The surface this binder covers on phosphoglycerate mutase (2,3-diphosphoglycerate-dependent) from Alteromonadales has three main parts: a leucine-rich hydrophobic patch near the C-terminus, an acidic stretch beside it, and a glutamine-rich helix. The binder is a 63-residue minibinder that lays two helices across them.

Target sequence: MKTTLYLARHGQTKWNKVQRFQGQLDSNLTQVGKQQSEQLALSLANQQIDLIVSSTLGRAVDSALICQRILNTPIARLNDLTERDLGSWQGQYIAAIKSDENYHEILHQFTEITPPSGESAISCGSRIYQALKELANNHCNKNILVIFHGEALRCFLAKLGHNSTDNAYELFDNACLLPLTYRHDDDSFQLAR

Starting binder: MSEWLELLEVLLENKANNIAATRAIIAAEPTENSREALEIYQRGYRRVYRAREKELERIRRAQ

Predicted structure:
Amino acid sequence: MKTTLYLARHGQTKWNKVQRFQGQLDSNLTQVGKQQSEQLALSLANQQIDLIVSSTLGRAVDSALICQRILNTPIARLNDLTERDLGSWQGQYIAAIKSDENYHEILHQFTEITPPSGESAISCGSRIYQALKELANNHCNKNILVIFHGEALRCFLAKLGHNSTDNAYELFDNACLLPLTYRHDDDSFQLAR
Amino acid sequence: MSEWLELLEVLLENKANNIAATRAIIAAEPTENSREALEIYQRGYRRVYRAREKELERIRRAQ
């Protein structure tokens, strides 16, 4: 028995477009972000999506609602799927933070180091792991579209061992999609093809 | 195969599929926003492609 999770990042927001950190803060989807959410849903039209689950942050909820209109699928929200808490970096421009001595370790590696008053990559990865494991265990043999966040996805994948010393924070674009299977017999996640 | 390479291969396949689906949408009803979204997806594909080539080079050097 298995559950398939279609992991996706929400569409482009105003702060994504201007390169501002969001974390636990929020900004509205751009028109491009809305189009991205529509295209994401249409790309899954030939899959049987049984449930759409989103983070509780507005940009993820709004992306999920756009997907719901197209897929005509029940929707739910999970608070534990929110973006990595970036603490005092939230709201600041990335260019202003890139010179921070810990920037690379915080956003490109999988360590306990935090943005000031924020969440470590390891803590974020553990939080997402437990949320996705619980979601999968409640939905045997289902296909679930999960709409959440780029840094949260990176940290989760790093927890699964999909990591490098030059981790690709930027690889997880707005509306990117990554299918993953959860196998119930051994409680493991596997990349899907 | 390294676990990082495996992830990058999966990401490339899914981005290629997303680009193809987006092109089909544009062919049916082109808009400025859908063309801009496609350009963003194509840039994302190139980023993952470069990351995959870097990992392949790392593996070759280790042999």

All structures and changes in binding here are computed, not measured. Mutations are always in the binder, and each candidate is built on and compared with the baseline, the best design so far.

## Candidate 1: p.Leu11Glu/p.Ala37Gly

Carrying p.Leu11Glu/p.Ala37Gly, the binder is predicted to attach far less firmly. In the baseline, Leu11 rests against target Phe172, while Ala37 grazes target Val32, Gln35 and Gln39. The mutant cannot be placed reliably on the target. Burying a charge could be to blame, as could glycine loosening the second helix.

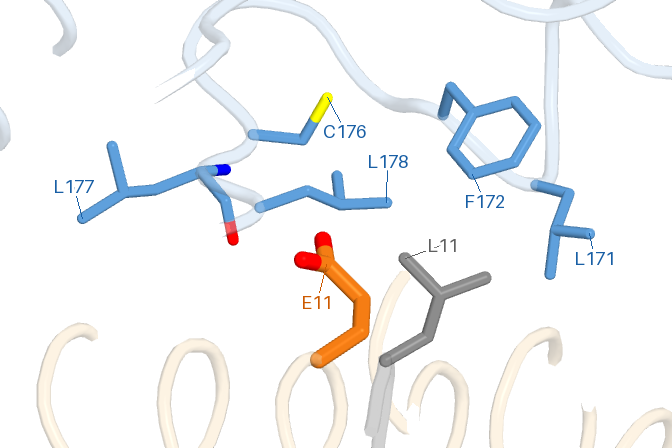
The p.Leu11Glu site, with the old side chain gray, the new one orange, and target residues including Phe172 and Leu178 blue. The close-ups each come from a single predicted structure, whose polar contacts are dashed; the text counts only contacts that most of the models share.

## Candidate 2: p.Gly44Asn

The p.Gly44Asn mutation probably impairs binding severely, according to the model. Binder Gly44 lies just within reach of target Asp173, and asparagine leaves no trustworthy binding geometry. There may simply be too little room here for that side chain.

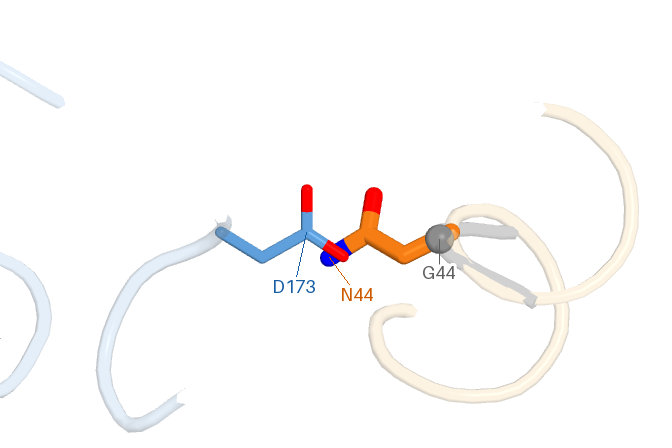
The p.Gly44Asn variant laid onto the baseline's pose, beside target Asp173.

## Candidate 3: p.Ile25Leu/p.Ser34Glu

Predicted binding for p.Ile25Leu/p.Ser34Glu vs. the baseline: much weaker. Originally, binder Ile25 leans on target Gln39, and binder Ser34 skims target Gln35. No dependable complex emerges for the mutant. Replacing a small serine with a long, charged glutamate is the more drastic change, but the two effects cannot be separated.

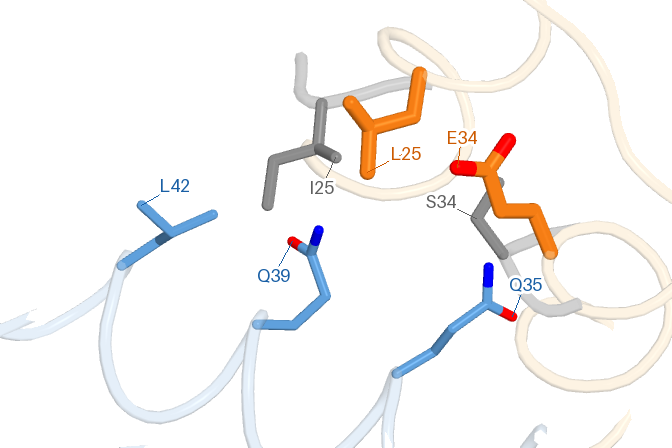
The p.Ile25Leu/p.Ser34Glu sites with target Gln35, Gln39 and Leu42.

## Candidate 4: p.Arg47Glu

The p.Arg47Glu change seems to hurt predicted binding. Binder Arg47, on the second helix, forms a salt bridge with target Asp173 and a hydrogen bond to the backbone of target Glu170. Glutamate loses both and brings its negative charge up against Glu170, so repulsion likely adds to the cost. The starting design remains the baseline.

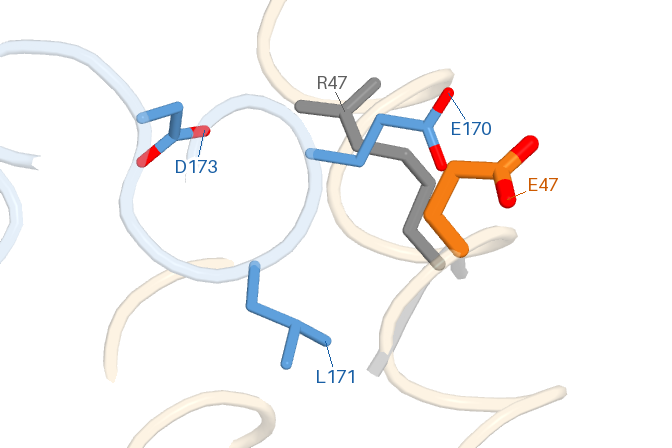
The p.Arg47Glu site with target Glu170, Leu171 and Asp173.

## Candidate 5: p.Ala37Leu

Given p.Ala37Leu, the model expects greatly improved binding. Where alanine hardly reaches the glutamine-rich helix, leucine settles against target Val32, Gln35 and Gln36. Glutamine has a polar tip but a nonpolar stem, so leucine plausibly fills a gap lined by those stems and the valine. Nearby, binder Asn33 gains contact with target Val32, while binder Tyr41 loses its packing against target Gln36. This becomes the baseline.

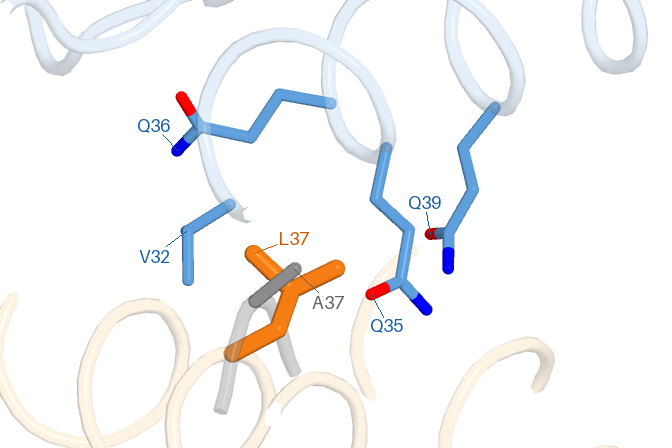
The p.Ala37Leu site with target Val32, Gln35, Gln36 and Gln39.

## Candidate 6: p.Lys15Thr/p.Ile25Arg

Following p.Lys15Thr/p.Ile25Arg, the target is predicted to be bound better than by the baseline. On the binder's first helix, Thr15 gives up lysine's salt bridge to target Asp173. Arg25 trades isoleucine's contact with target Gln39 for packing against Gln35 and a salt bridge to Glu38. Binder Lys54 also gains a hydrogen bond to target Thr165. The new ion pair may contribute, though neither mutation is tested alone. Both are carried forward.

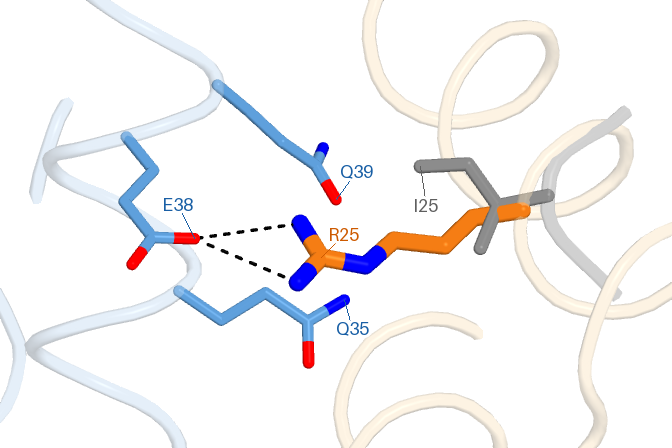
The p.Ile25Arg site with target Gln35, Glu38 and Gln39.

## Candidate 7: p.Leu7Ala/p.Asn14Asp

Carrying p.Leu7Ala/p.Asn14Asp, the binder is expected to attach about as firmly as before. Shrinking Leu7 drops target Leu157 and Leu178, leaving only Leu191. Binder Asp14, like asparagine, touches target Leu177 and hydrogen-bonds to its backbone. The contacts do not explain why the lost hydrophobic packing costs so little. Neither mutation is kept.

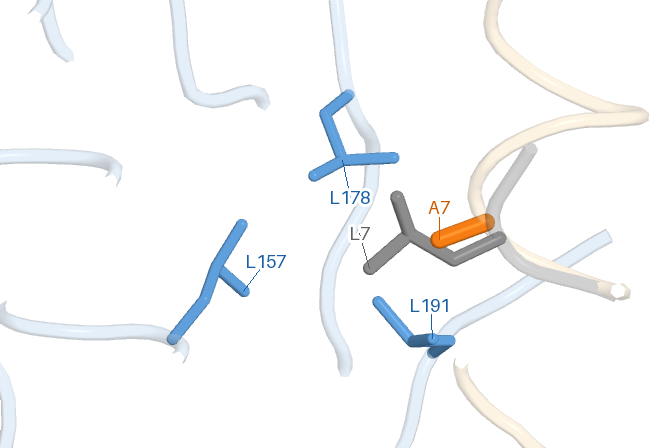
The p.Leu7Ala site with target Leu157, Leu178 and Leu191.

## Candidate 8: p.Glu6Ile

The p.Glu6Ile mutation probably makes no real difference to modelled binding. Glutamate only brushes target Leu191 and Arg193, whereas isoleucine sits against both. These residues lie at the end of the target chain, where extra packing may be worth little. The baseline stands.

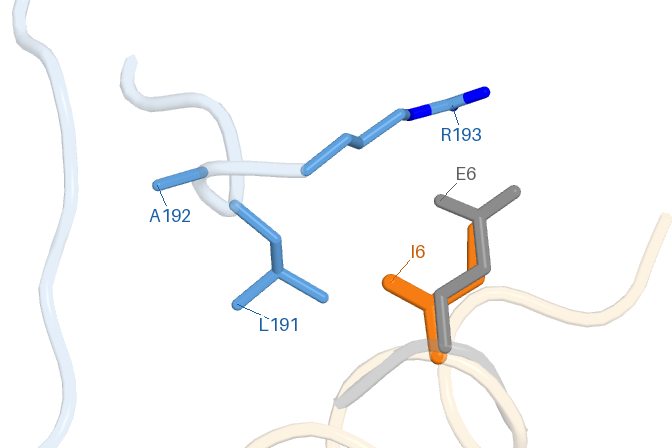
The p.Glu6Ile site with target Leu191, Ala192 and Arg193.

## Candidate 9: p.Asn14Gln

Computed binding for p.Asn14Gln vs. the baseline: roughly equivalent. The longer amide still touches target Leu177 but loses the hydrogen bond to its backbone, which suggests that bond is dispensable. The binder keeps Asn14.

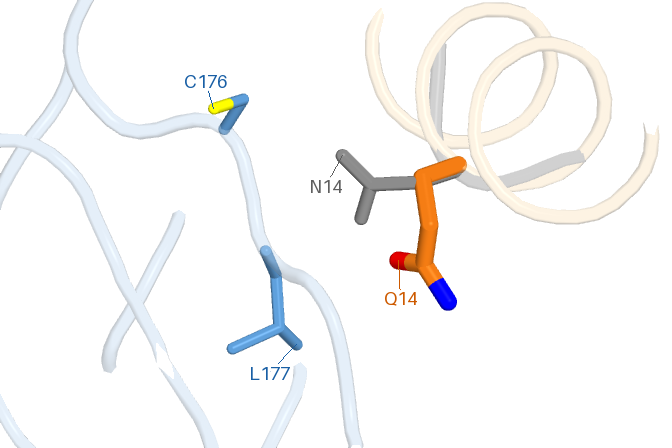
The p.Asn14Gln site with target Cys176 and Leu177.

## Candidate 10: p.Asn33Asp

The p.Asn33Asp change seems to do next to nothing to predicted binding. Both side chains rest on target Val32, and their similar shape probably matters more here than their charge. The binder keeps Asn33.

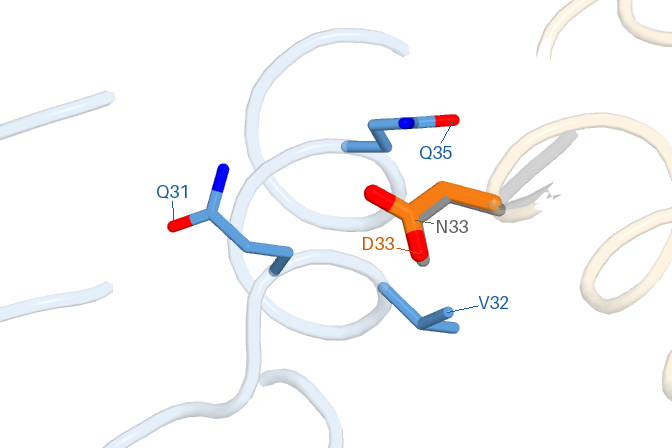
The p.Asn33Asp site with target Gln31, Val32 and Gln35.

## Candidate 11: p.Leu7Ile/p.Arg25Ile

Given p.Leu7Ile/p.Arg25Ile, the model expects essentially unaltered binding. Binder Ile7 keeps target Leu178 and Leu191 and exchanges Leu157 for His162, while binder Glu6 settles onto Leu191. Restoring Ile25 removes the salt bridge to target Glu38 and leaves only glancing contacts. That bridge therefore looks nonessential, unless the changes around Ile7 compensate. The baseline is unchanged.

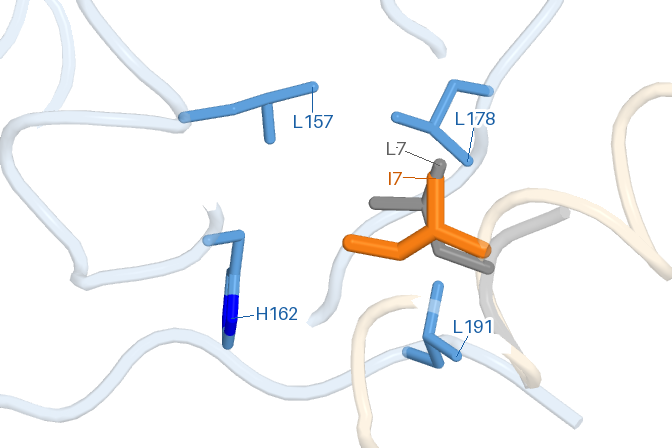
The p.Leu7Ile site with target Leu157, His162, Leu178 and Leu191.

## Candidate 12: p.Glu6Tyr

Following p.Glu6Tyr, the target is predicted to be bound about as well as by the baseline. Tyrosine replaces a marginal contact with packing across target Leu191, Ala192 and Arg193, plus a hydrogen bond to the Ala192 backbone. Binder Glu3 also forms a salt bridge with target Arg193. Again, added contact at the target's tail brings no evident reward, and the mutation is dropped.

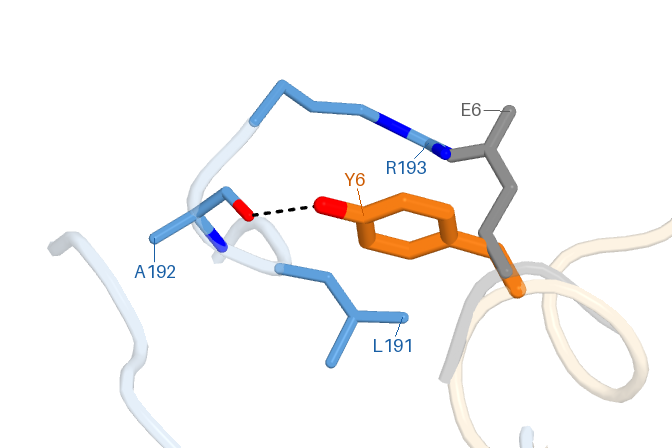
The p.Glu6Tyr site with target Leu191, Ala192 and Arg193.

## Candidate 13: p.Ile40Lys/p.Ala51Lys

Carrying p.Ile40Lys/p.Ala51Lys, the binder is modelled as attaching with about equal firmness. Both original residues make only faint contact. Lys40 now hydrogen-bonds to target Asn174, and binder Tyr41 to target Gln36. Lys51 lies against target Leu171 and forms salt bridges with Asp166 and Glu170. However, binder Lys54 loses its links to target Thr165 and Asp166, so one lysine may largely be displacing another. Neither mutation is kept.

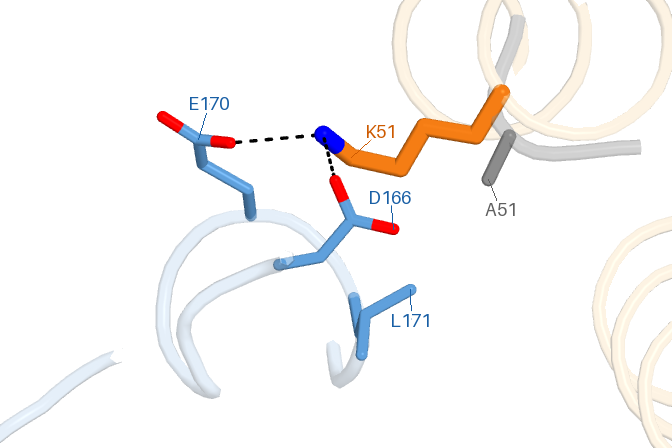
The p.Ala51Lys site with target Asp166, Glu170 and Leu171.

## Candidate 14: p.Glu3Lys

The p.Glu3Lys mutation probably improves binding, going by the prediction. Glutamate simply rests against target His162. Lysine contacts both Gly161 and His162 on that loop, hydrogen-bonds to the backbone of target Leu160, and bonds to His162 through its own backbone. Its long, positive side chain may suit exposed carbonyls where the target helix ends.

Other contacts shift too. Binder Trp4 gains target Asn167, and binder Glu6 and Leu7 gain target His162. Binder Leu7 and Arg47 lose packing against target Leu178 and Glu170 respectively, and binder Lys54 loses its bond to target Thr165. This becomes the baseline.

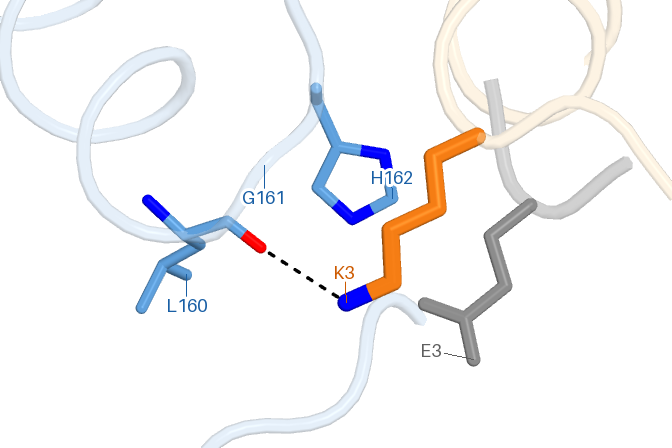
The p.Glu3Lys site with target Leu160, Gly161 and His162.

## Candidate 15: p.Leu7Gln/p.Ser34Asn

Predicted binding for p.Leu7Gln/p.Ser34Asn vs. the baseline: far weaker. Binder Gln7 loses target Leu157, Phe172 and Leu191, retaining only His162, and binder Lys3 loses its hydrogen bonds, although some contacts appear elsewhere. Binder Asn34 preserves serine's hydrogen bond to target Gln35. A polar amide in the hydrophobic patch is the likelier culprit, but candidate 3 also enlarges Ser34 and fares badly, so that change remains suspect. Both mutations are dropped.

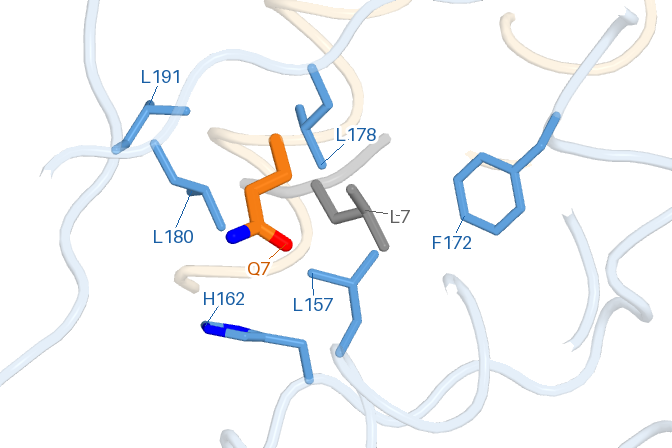
The p.Leu7Gln site with target residues including Leu157, His162, Phe172 and Leu191.

## The best design and what the target wants

Candidate 14 ranks highest, carrying p.Glu3Lys/p.Lys15Thr/p.Ile25Arg/p.Ala37Leu. It is predicted to bind far better than the start, with a confidently modelled interface.

Its sequence: MSKWLELLEVLLENTANNIAATRARIAAEPTENSRELLEIYQRGYRRVYRAREKELERIRRAQ

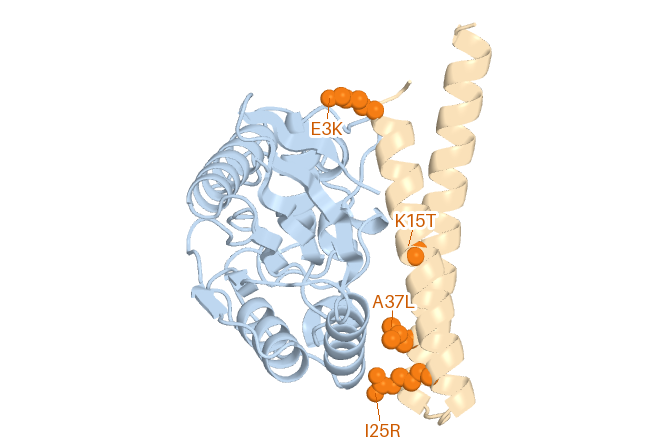
The whole final complex, with the target pale blue, the binder pale orange, and side chains that differ from the start as orange spheres.

Against the glutamine-rich helix, the predictions favor a substantial hydrophobic side chain at binder position 37, where leucine gives the clearest single gain. At the acidic stretch they favor binder Arg47 over a negative charge, and beside the target's His162 loop they favor binder Lys3. Binder Thr15 and Arg25 are supported only as a pair.

Binder Trp4, Leu7, Val10 and Leu11 cover the hydrophobic patch and its rim and appear best kept nonpolar, although Trp4 and Val10 are never varied and position 7 seems tolerant of size. The predictions also favor keeping binder Gly44 and, less certainly, a small Ser34. The substitutions tried at binder positions 6, 14, 33, 40 and 51 leave predicted binding about the same, even where they add contacts.